Q: The target is the NAD/NADP transhydrogenase alpha subunit-like protein from Azospirillaceae, or possibly one domain of it: MLDFRTHDDSMGQSTPTIEPSDSRHVIALAAGVPKVATVPTGARRVLISATADVWLQYGAAAALPTGDVLTGSAPELNPSARMVKGIPSLGLVSATECLVNLCFYG

The starting design is an 89-residue minibinder: SRLRRLAEALIAAIEAGDPEEILQSMAQAIQVLAMSDSREFEEAADRLRPYHAEAIRMWNEDGGKDWKAFREVADRILEEYRRVIRRNQ

Folding the sequences together gives this model.
């Protein structure tokens, strides 16, 4: 699994570019129907994108919030990038039928 | 111990017949082992991941409706837990 690394330009300065992941997954979600994605062995970082709003839960199935969740355990709306070392699964759910793209790095 | 409490949580989830709680308990177990500074614990986490992935597949397919098959996978994880606890007493 490719490491998540920035690359230097010709002047030796770090740039905001990274290589494409070699562990890319797509998960199709029906509206309101949760799925769980496996985090591959060795993954430490994930880039997340989706074709609609998606709620993400770490190490559990996700559920659409229906009101206040003030315990600190609420699912996260539209995370873009997260450290996932030691987290074996990502719960996914959307109010809208969509595709979720997960790109894993070491 | 933390591992013993996690094994007890998995047993309780199995007895309750709750596939979602079983998945959560499996994930917590793997995370604890994978985040340790022990090579033995990290290797145990790696041995558990295929069973967890299989349970995830079953849950995604029908919410764990085939309870007999789902429970068999959960029991395999519990057996590995007991082995790890015994070796690290």
């Amino acid at each position: 699994m490719l490491d998540f690394r920035t690359h230097d330009d010709s002047m030796g300065q770090s740039t905001p570019t990274i290589e494409p992941s070699d562990s890319r997954h797509v998960i199709a979600l029906a509206a309101g129907v949760p799925k769980v994605a496996t985090v591959p062995t060795g993954a430490r970082r994930v880039l997340i994108s989706a074709t609609a709003d998606v709620w993400l839960q770490y190490g559990a199935a996700a559920a659409l919030p229906t009101g206040d969740v003030l315990t600190g355990s609420a699912p996260e709306l539209n995370p873009s990038a997260r450290m996932v070392k030691g987290i074996p699964s990502l719960g996914l759910v959307s109010a809208t039928e969509c595709l979720v793209n997960l790109c894993f790095y070491g | 111990s933390r591992l013993r409490r996690l094994a007890e949580a998995l047993i309780a989830a199995i007895e309750a017949g709750d596939p979602e709680e079983i998945l959560q308990s499996m994930a917590q177990a793997i995370q604890v082992l994978a985040m340790s500074d022990s090579r033995e614990f990290e290797e145990a986490a790696d041995r558990l991941r295929p069973y967890h992935a299989e349970a995830i597949r079953m849950w995604n397919e029908d919410g764990g409706k085939d309870w007999k098959a789902f429970r068999e996978v959960a029991d395999r994880i519990l057996e590995e837990y007991r082995r790890v606890i015994r070796r690290n007493q």

Where do the two meet?

A: Binder helices 2 and 3 lie across a patch of strands and loops. Helix 2 covers the target's loop residues G59, A60, A61, K85, G86 and P88, while helix 3 shares part of that surface and extends to target P34, K35, V36 and T41. All structures and binding effects here are computed, not measured, and may be mistaken. Each step is compared with the template, meaning the best design so far.

Q: Does the M35G replacement make this a weaker binder?

A: Yes, it is predicted to be weaker. Binder M35, on helix 2, rests against target K85 and G86, whereas glycine keeps no lasting contact. Losing that packing is a likely cause, and glycine's flexibility may also loosen the helix. The starting design remains the template.

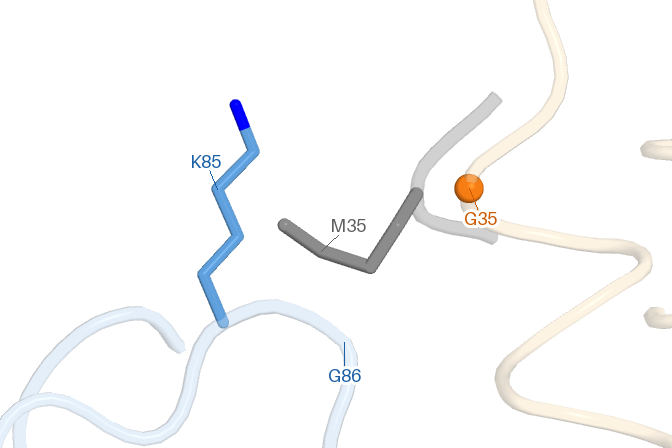
M35G beside target K85 and G86, with the old side chain in gray, the new one in orange and target residues in blue. The close-ups each come from a single predicted structure, whose polar contacts are dashed; the text counts only contacts that most of the models share.

Q: Should D46L/A53V/I56M be considered a gain-of-binding variant?

A: No, it loses a great deal of predicted binding. In the template's helix 3, I56 sits against target V36, while D46 and A53 only graze target T41 and T38, respectively. The variant cannot be placed reliably on the target. Altered side-chain shapes may spoil the fit, but no single replacement can be blamed.

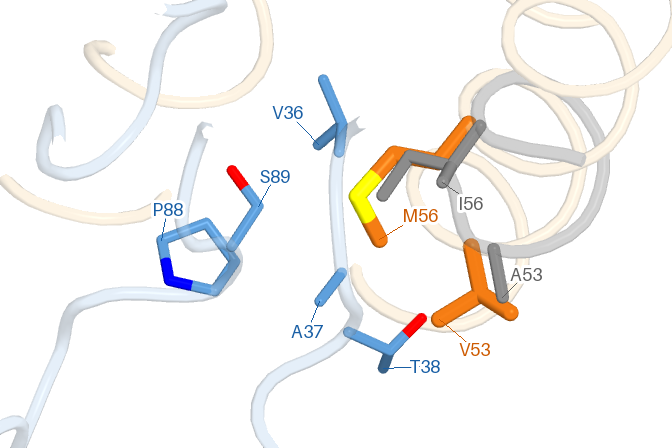
I56M and A53V with target V36, A37, T38, P88 and S89.

Q: E20K/A27R/Q31F: good idea or bad idea for binding?

A: Bad idea; modelled binding drops sharply. On the template's helix 2, E20 meets target A61, A27 meets target G59 and P88, and Q31 meets target G86. No dependable binding arrangement emerges for the variant. Arginine may be too large for the space alanine occupies, though this step does not isolate it.

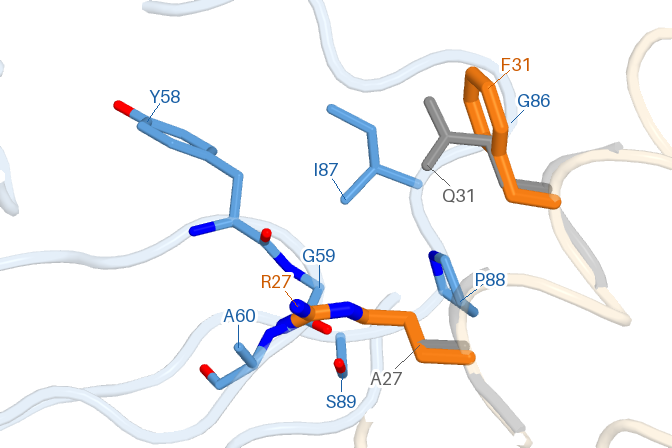
A27R and Q31F, overlaid on the template's pose, near target G59, G86, I87 and P88.

Q: Can you tell me whether I56N alone weakens binding?

A: Yes, the prediction is much weaker binding. Binder I56 offers target V36 a hydrophobic partner, and with asparagine the binder's position becomes uncertain. A shorter, polar side chain plausibly suits the valine poorly, since burying an amide is costly without hydrogen-bond partners.

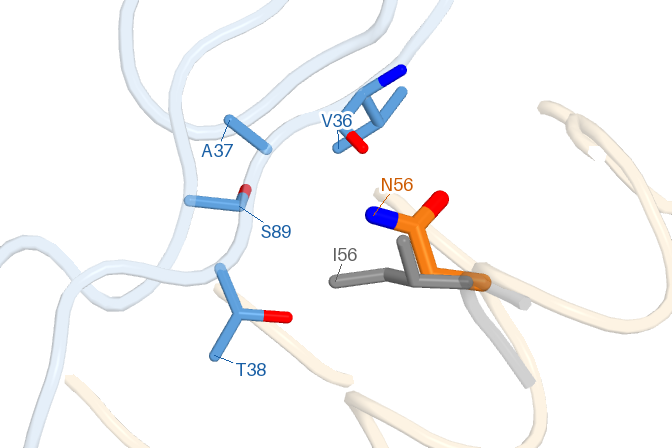
I56N, overlaid on the template's pose, with target V36, A37, T38 and S89.

Q: Does I56L count as a gain of binding?

A: No, the computed loss is again large. Leucine matches isoleucine in size and is similarly hydrophobic, yet the contact with target V36 gives way to a poorly defined complex. Isoleucine branches closer to the backbone, so the inference is that shape matters here as well as hydrophobicity.

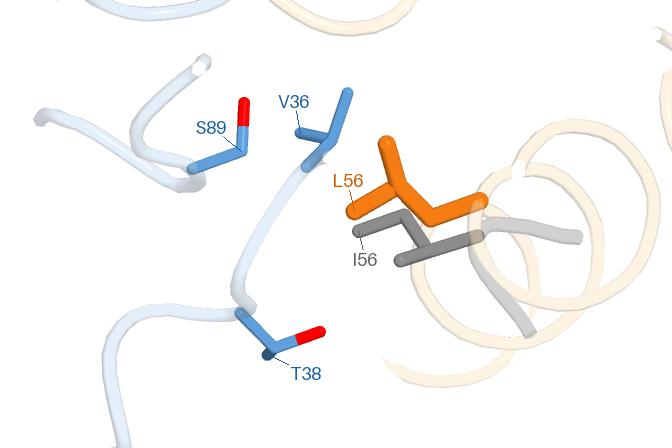
I56L with target V36, T38 and S89.

Q: Is Q31M/A53I/N60M a good or a bad idea?

A: A bad one; expected affinity falls steeply. In the template, Q31 touches target G86, A53 brushes target T38, and N60 lies against target K35 while hydrogen-bonding to the backbone of target V36. The variant has no trustworthy placement. Methionine's side chain cannot supply that bond, and isoleucine may crowd binder position 53, but the effects cannot be separated.

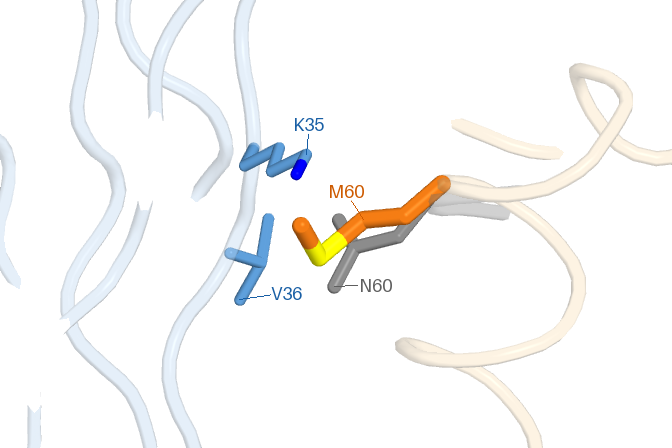
N60M, overlaid on the template's pose, with target K35 and V36.

Q: I wonder whether Q24K makes the binder weaker.

A: Not weaker; stronger, in fact, according to the prediction. Both glutamine and lysine at this helix 2 position lean on target A60, so the contacts do not explain the gain. Lysine's longer hydrocarbon stretch or its charge could contribute. Q24K is carried forward into the template.

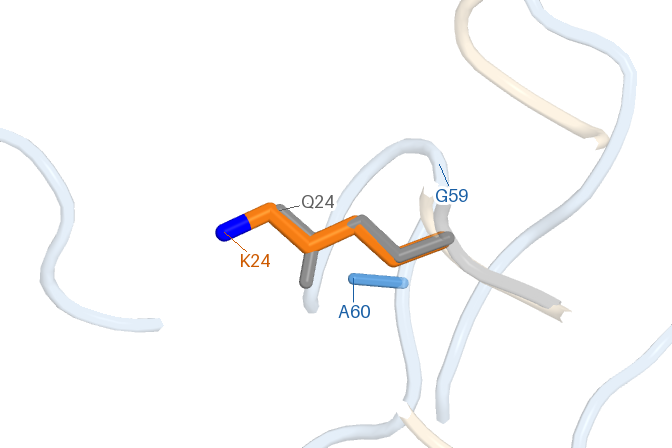
Q24K beside target G59 and A60.

Q: Should W59V be regarded as a gain-of-binding replacement?

A: No, it is predicted to lose binding heavily. Binder W59 spreads from helix 3 across target P34, K35, V36 and A61, while valine holds no consistent contact. The broad indole ring appears to bridge the target's strand and a neighbouring loop, a span that valine is too small to cover.

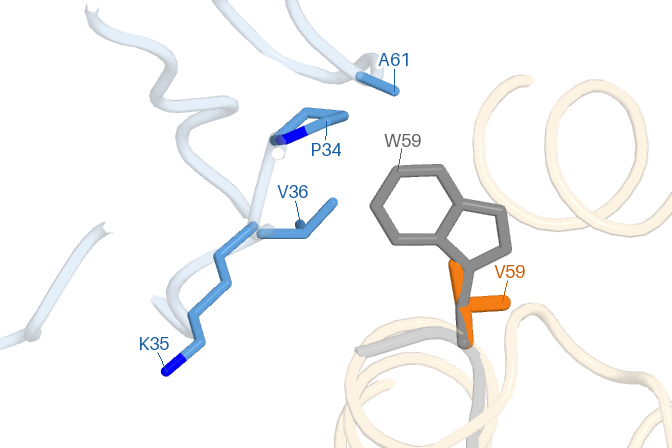
W59V with target P34, K35, V36 and A61.

Q: And I56F, good or bad for binding?

A: Bad; computed binding is far poorer. In the current template, I56 nestles against target V36 and T38, and phenylalanine leaves the docking unresolved. Its ring may be too bulky. Together with the asparagine and leucine results, this suggests a spot closely fitted to isoleucine.

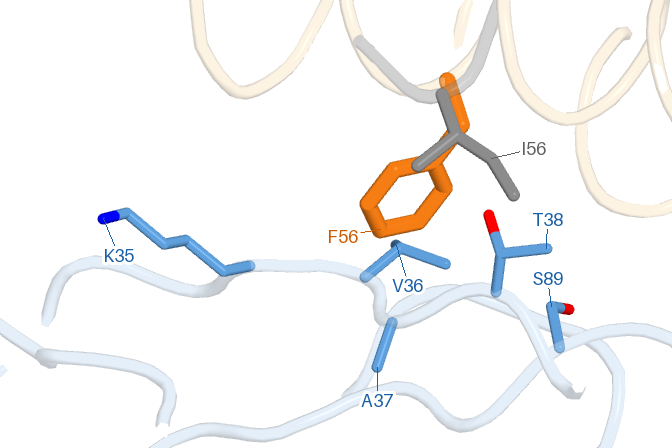
I56F, overlaid on the template's pose, near target V36, T38 and S89.

Q: Would Q31Y give a weaker binder?

A: No, a stronger one is predicted. Binder Q31 contacts target G86, and tyrosine reaches target I87 as well. On helix 3, binder R49 gains a hydrogen bond to the backbone of target V39 and contact with target P88, and binder H52 gains a hydrogen bond to target S89. A flat ring can lie close against glycine, which may help seat both helices. Q31Y joins the template.

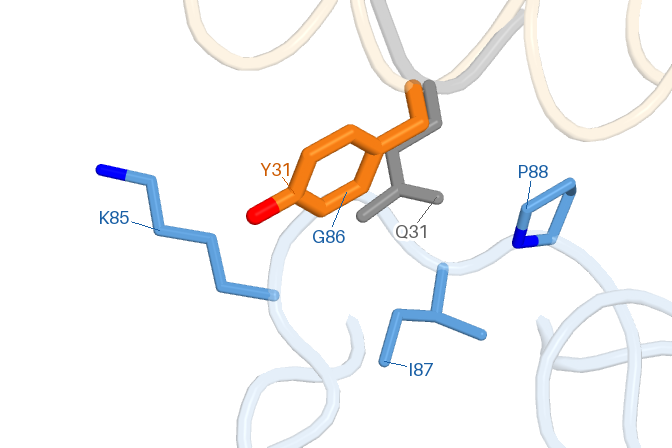
Q31Y with target K85, G86, I87 and P88.

Q: Is V32A/R71K/I77F a gain-of-binding variant?

A: Yes, it gains predicted binding. Binder position 32 is on helix 2 and positions 71 and 77 are on helix 4, and none maintains contact with the target before or after. Binder D46 does now settle against target T41. The benefit may be indirect, through the packing of the helices, with no way to credit one replacement. All three enter the template.

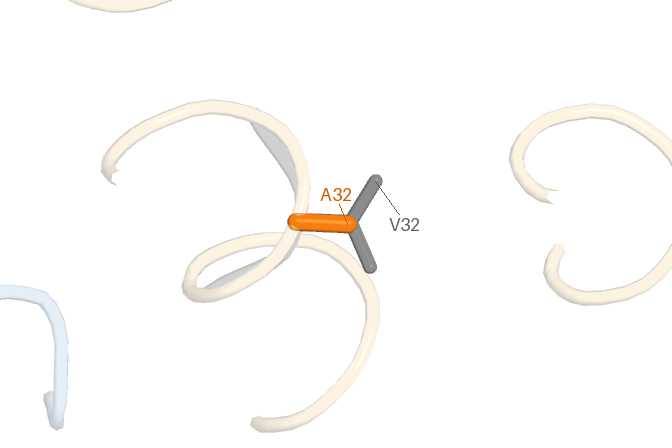
V32A, with no target residue near enough to be drawn.

Q: D46N/R49Y/W59V: good idea or bad?

A: Bad idea; modelled binding drops. Binder position 46 lets go of target T41, and position 59 of target V36 and A61. Binder Y49 retains arginine's contacts with target T41 and P88 and its hydrogen bond to the target V39 backbone, adding packing on V39 and a bond to the P88 backbone. Those additions apparently do not offset the losses, and the effect of R49Y alone is unknown.

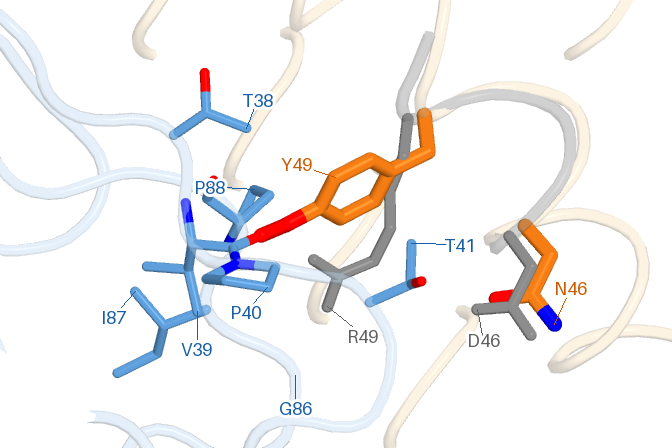
R49Y and D46N near target V39, P40, T41 and P88.

Q: Does K24R weaken the binder?

A: Not weaker, just equivalent in the prediction. Arginine lies against target A60 as lysine does, suggesting that either long, positively charged side chain serves. The template keeps K24.

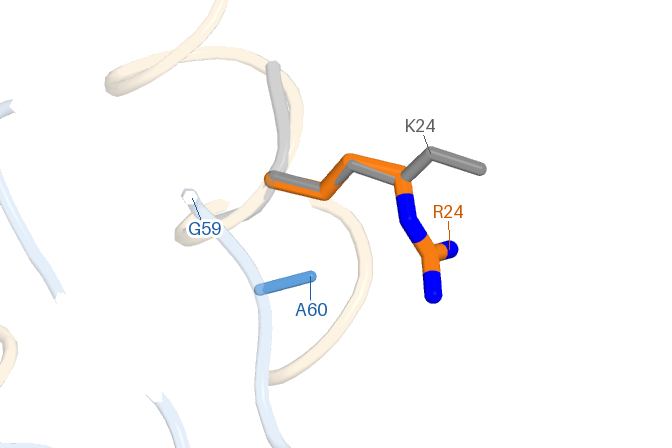
K24R beside target G59 and A60.

Q: Should I30V be classed as a gain of binding?

A: No, the computed effect is neutral. Valine is a carbon shorter but still reaches target P88 from helix 2, so the extra carbon seems dispensable against this proline ring. The template retains I30.

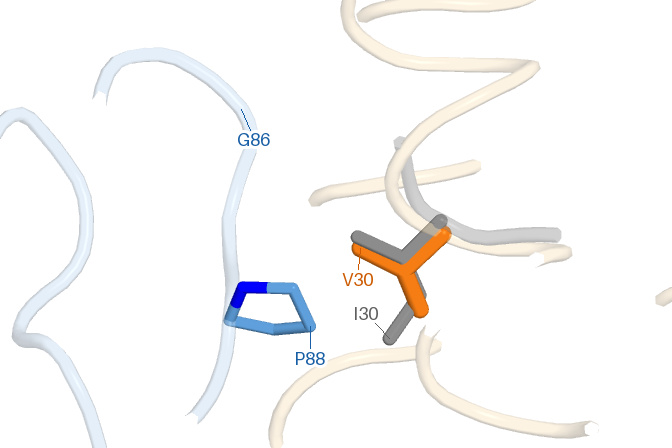
I30V with target G86 and P88.

Q: What about A34T, good idea or bad?

A: Neither, really. Predicted binding holds steady. Binder A34, on helix 2, only skims target G86, whereas threonine makes fuller contact with target K85 and G86. Threonine's lower preference for helices might cancel the benefit, and it is not adopted.

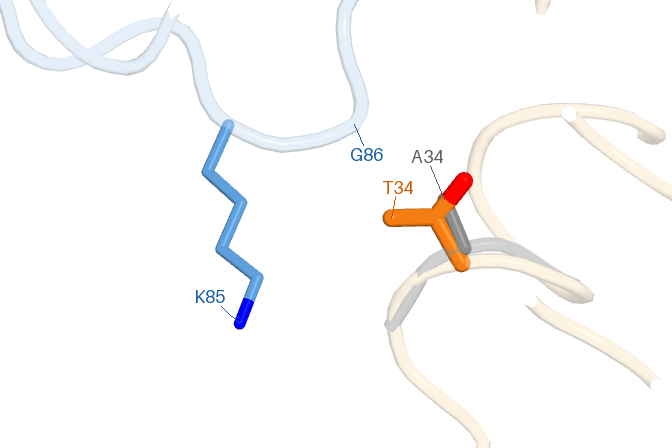
A34T beside target K85 and G86.

Q: Is the binder any weaker with L23I?

A: No, it is expected to bind about equally. Binder L23, on helix 2, has glancing contacts with target V36 and G59, and isoleucine keeps only the latter. Branching probably matters little where contact is so light. L23 stays in the template.

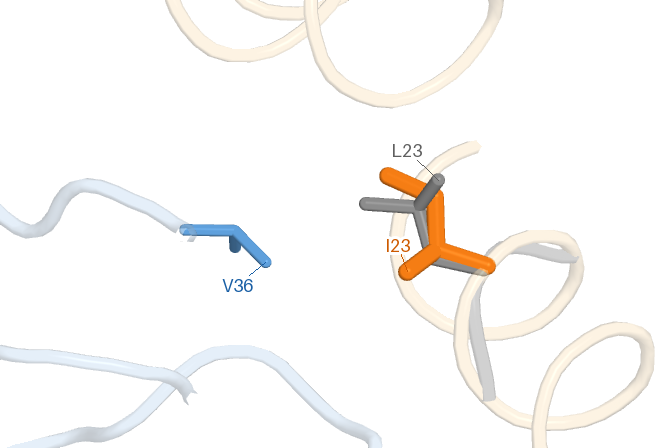
L23I with target V36.

Q: Does W67F qualify as a gain-of-binding replacement?

A: No, modelled binding is essentially unchanged. Neither ring at this helix 4 position engages the target steadily, which may be why this tryptophan can shrink harmlessly, unlike binder W59. The template keeps W67.

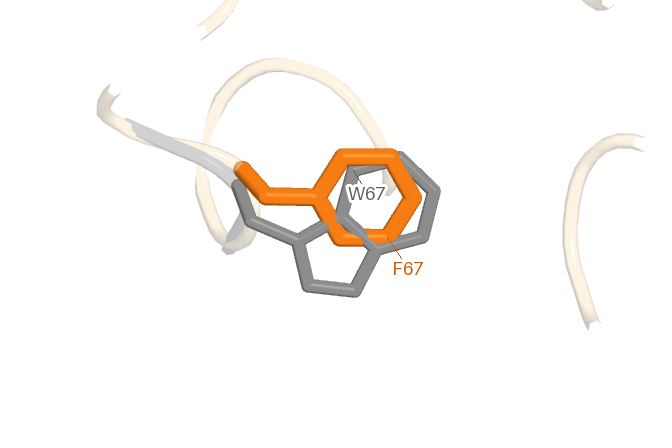
W67F, with no target residue close enough to be shown.

Q: E20D: good or bad for binding?

A: Neither; predicted affinity stays about level. Binder E20, on helix 2, touches target A61, and the shorter aspartate loses that contact. Binder D46 also slips away from target T41. Both contacts therefore seem to contribute little, and the template is unchanged.

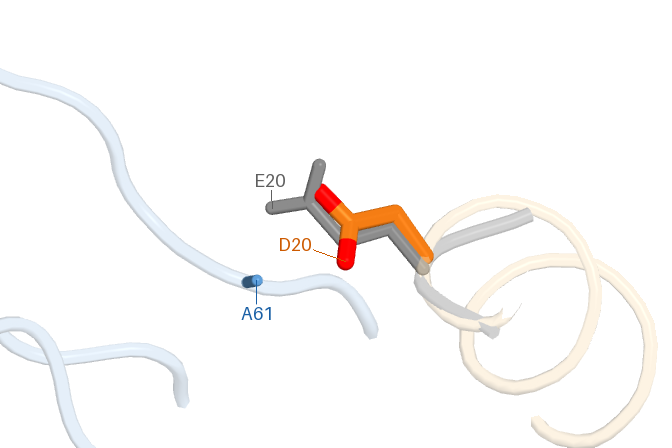
E20D beside target A61.

Q: Which design comes out best overall?

A: The one carrying Q24K/Q31Y/V32A/R71K/I77F. It is predicted to bind far better than the start, and its interface is modelled with confidence. Its sequence is: SRLRRLAEALIAAIEAGDPEEILKSMAQAIYALAMSDSREFEEAADRLRPYHAEAIRMWNEDGGKDWKAFKEVADRFLEEYRRVIRRNQ

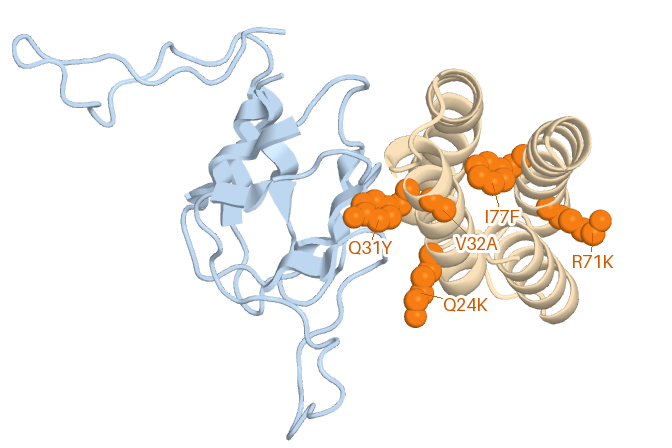
The whole final complex, with the target in pale blue, the binder in pale orange and side chains that differ from the start as orange spheres.

Q: So what does this target want from a binder?

A: On binder helix 3, the predictions favor isoleucine at 56 against target V36, and tryptophan at 59 spanning target V36 and A61. Around them, binder R49 and N60 hydrogen-bond to the target backbone at V39 and V36, and binder H52 bonds to target S89, although no step isolates the value of these bonds.

On helix 2, they favor lysine or arginine at 24 beside target A60, tyrosine at 31 over target G86 and I87, and methionine rather than glycine at 35 near target K85. Binder A27 and an isoleucine or valine at 30 cover target P88. Away from the interface, binder A32, K71 and F77 are favored as a set, while the modest replacements at binder positions 20, 23, 34 and 67 make little difference.

The predictions argue against changing the shape or polarity of binder I56, or cutting back binder W59 or M35. Combinations that enlarge binder A27 or A53 also fare poorly, though the responsibility there is uncertain.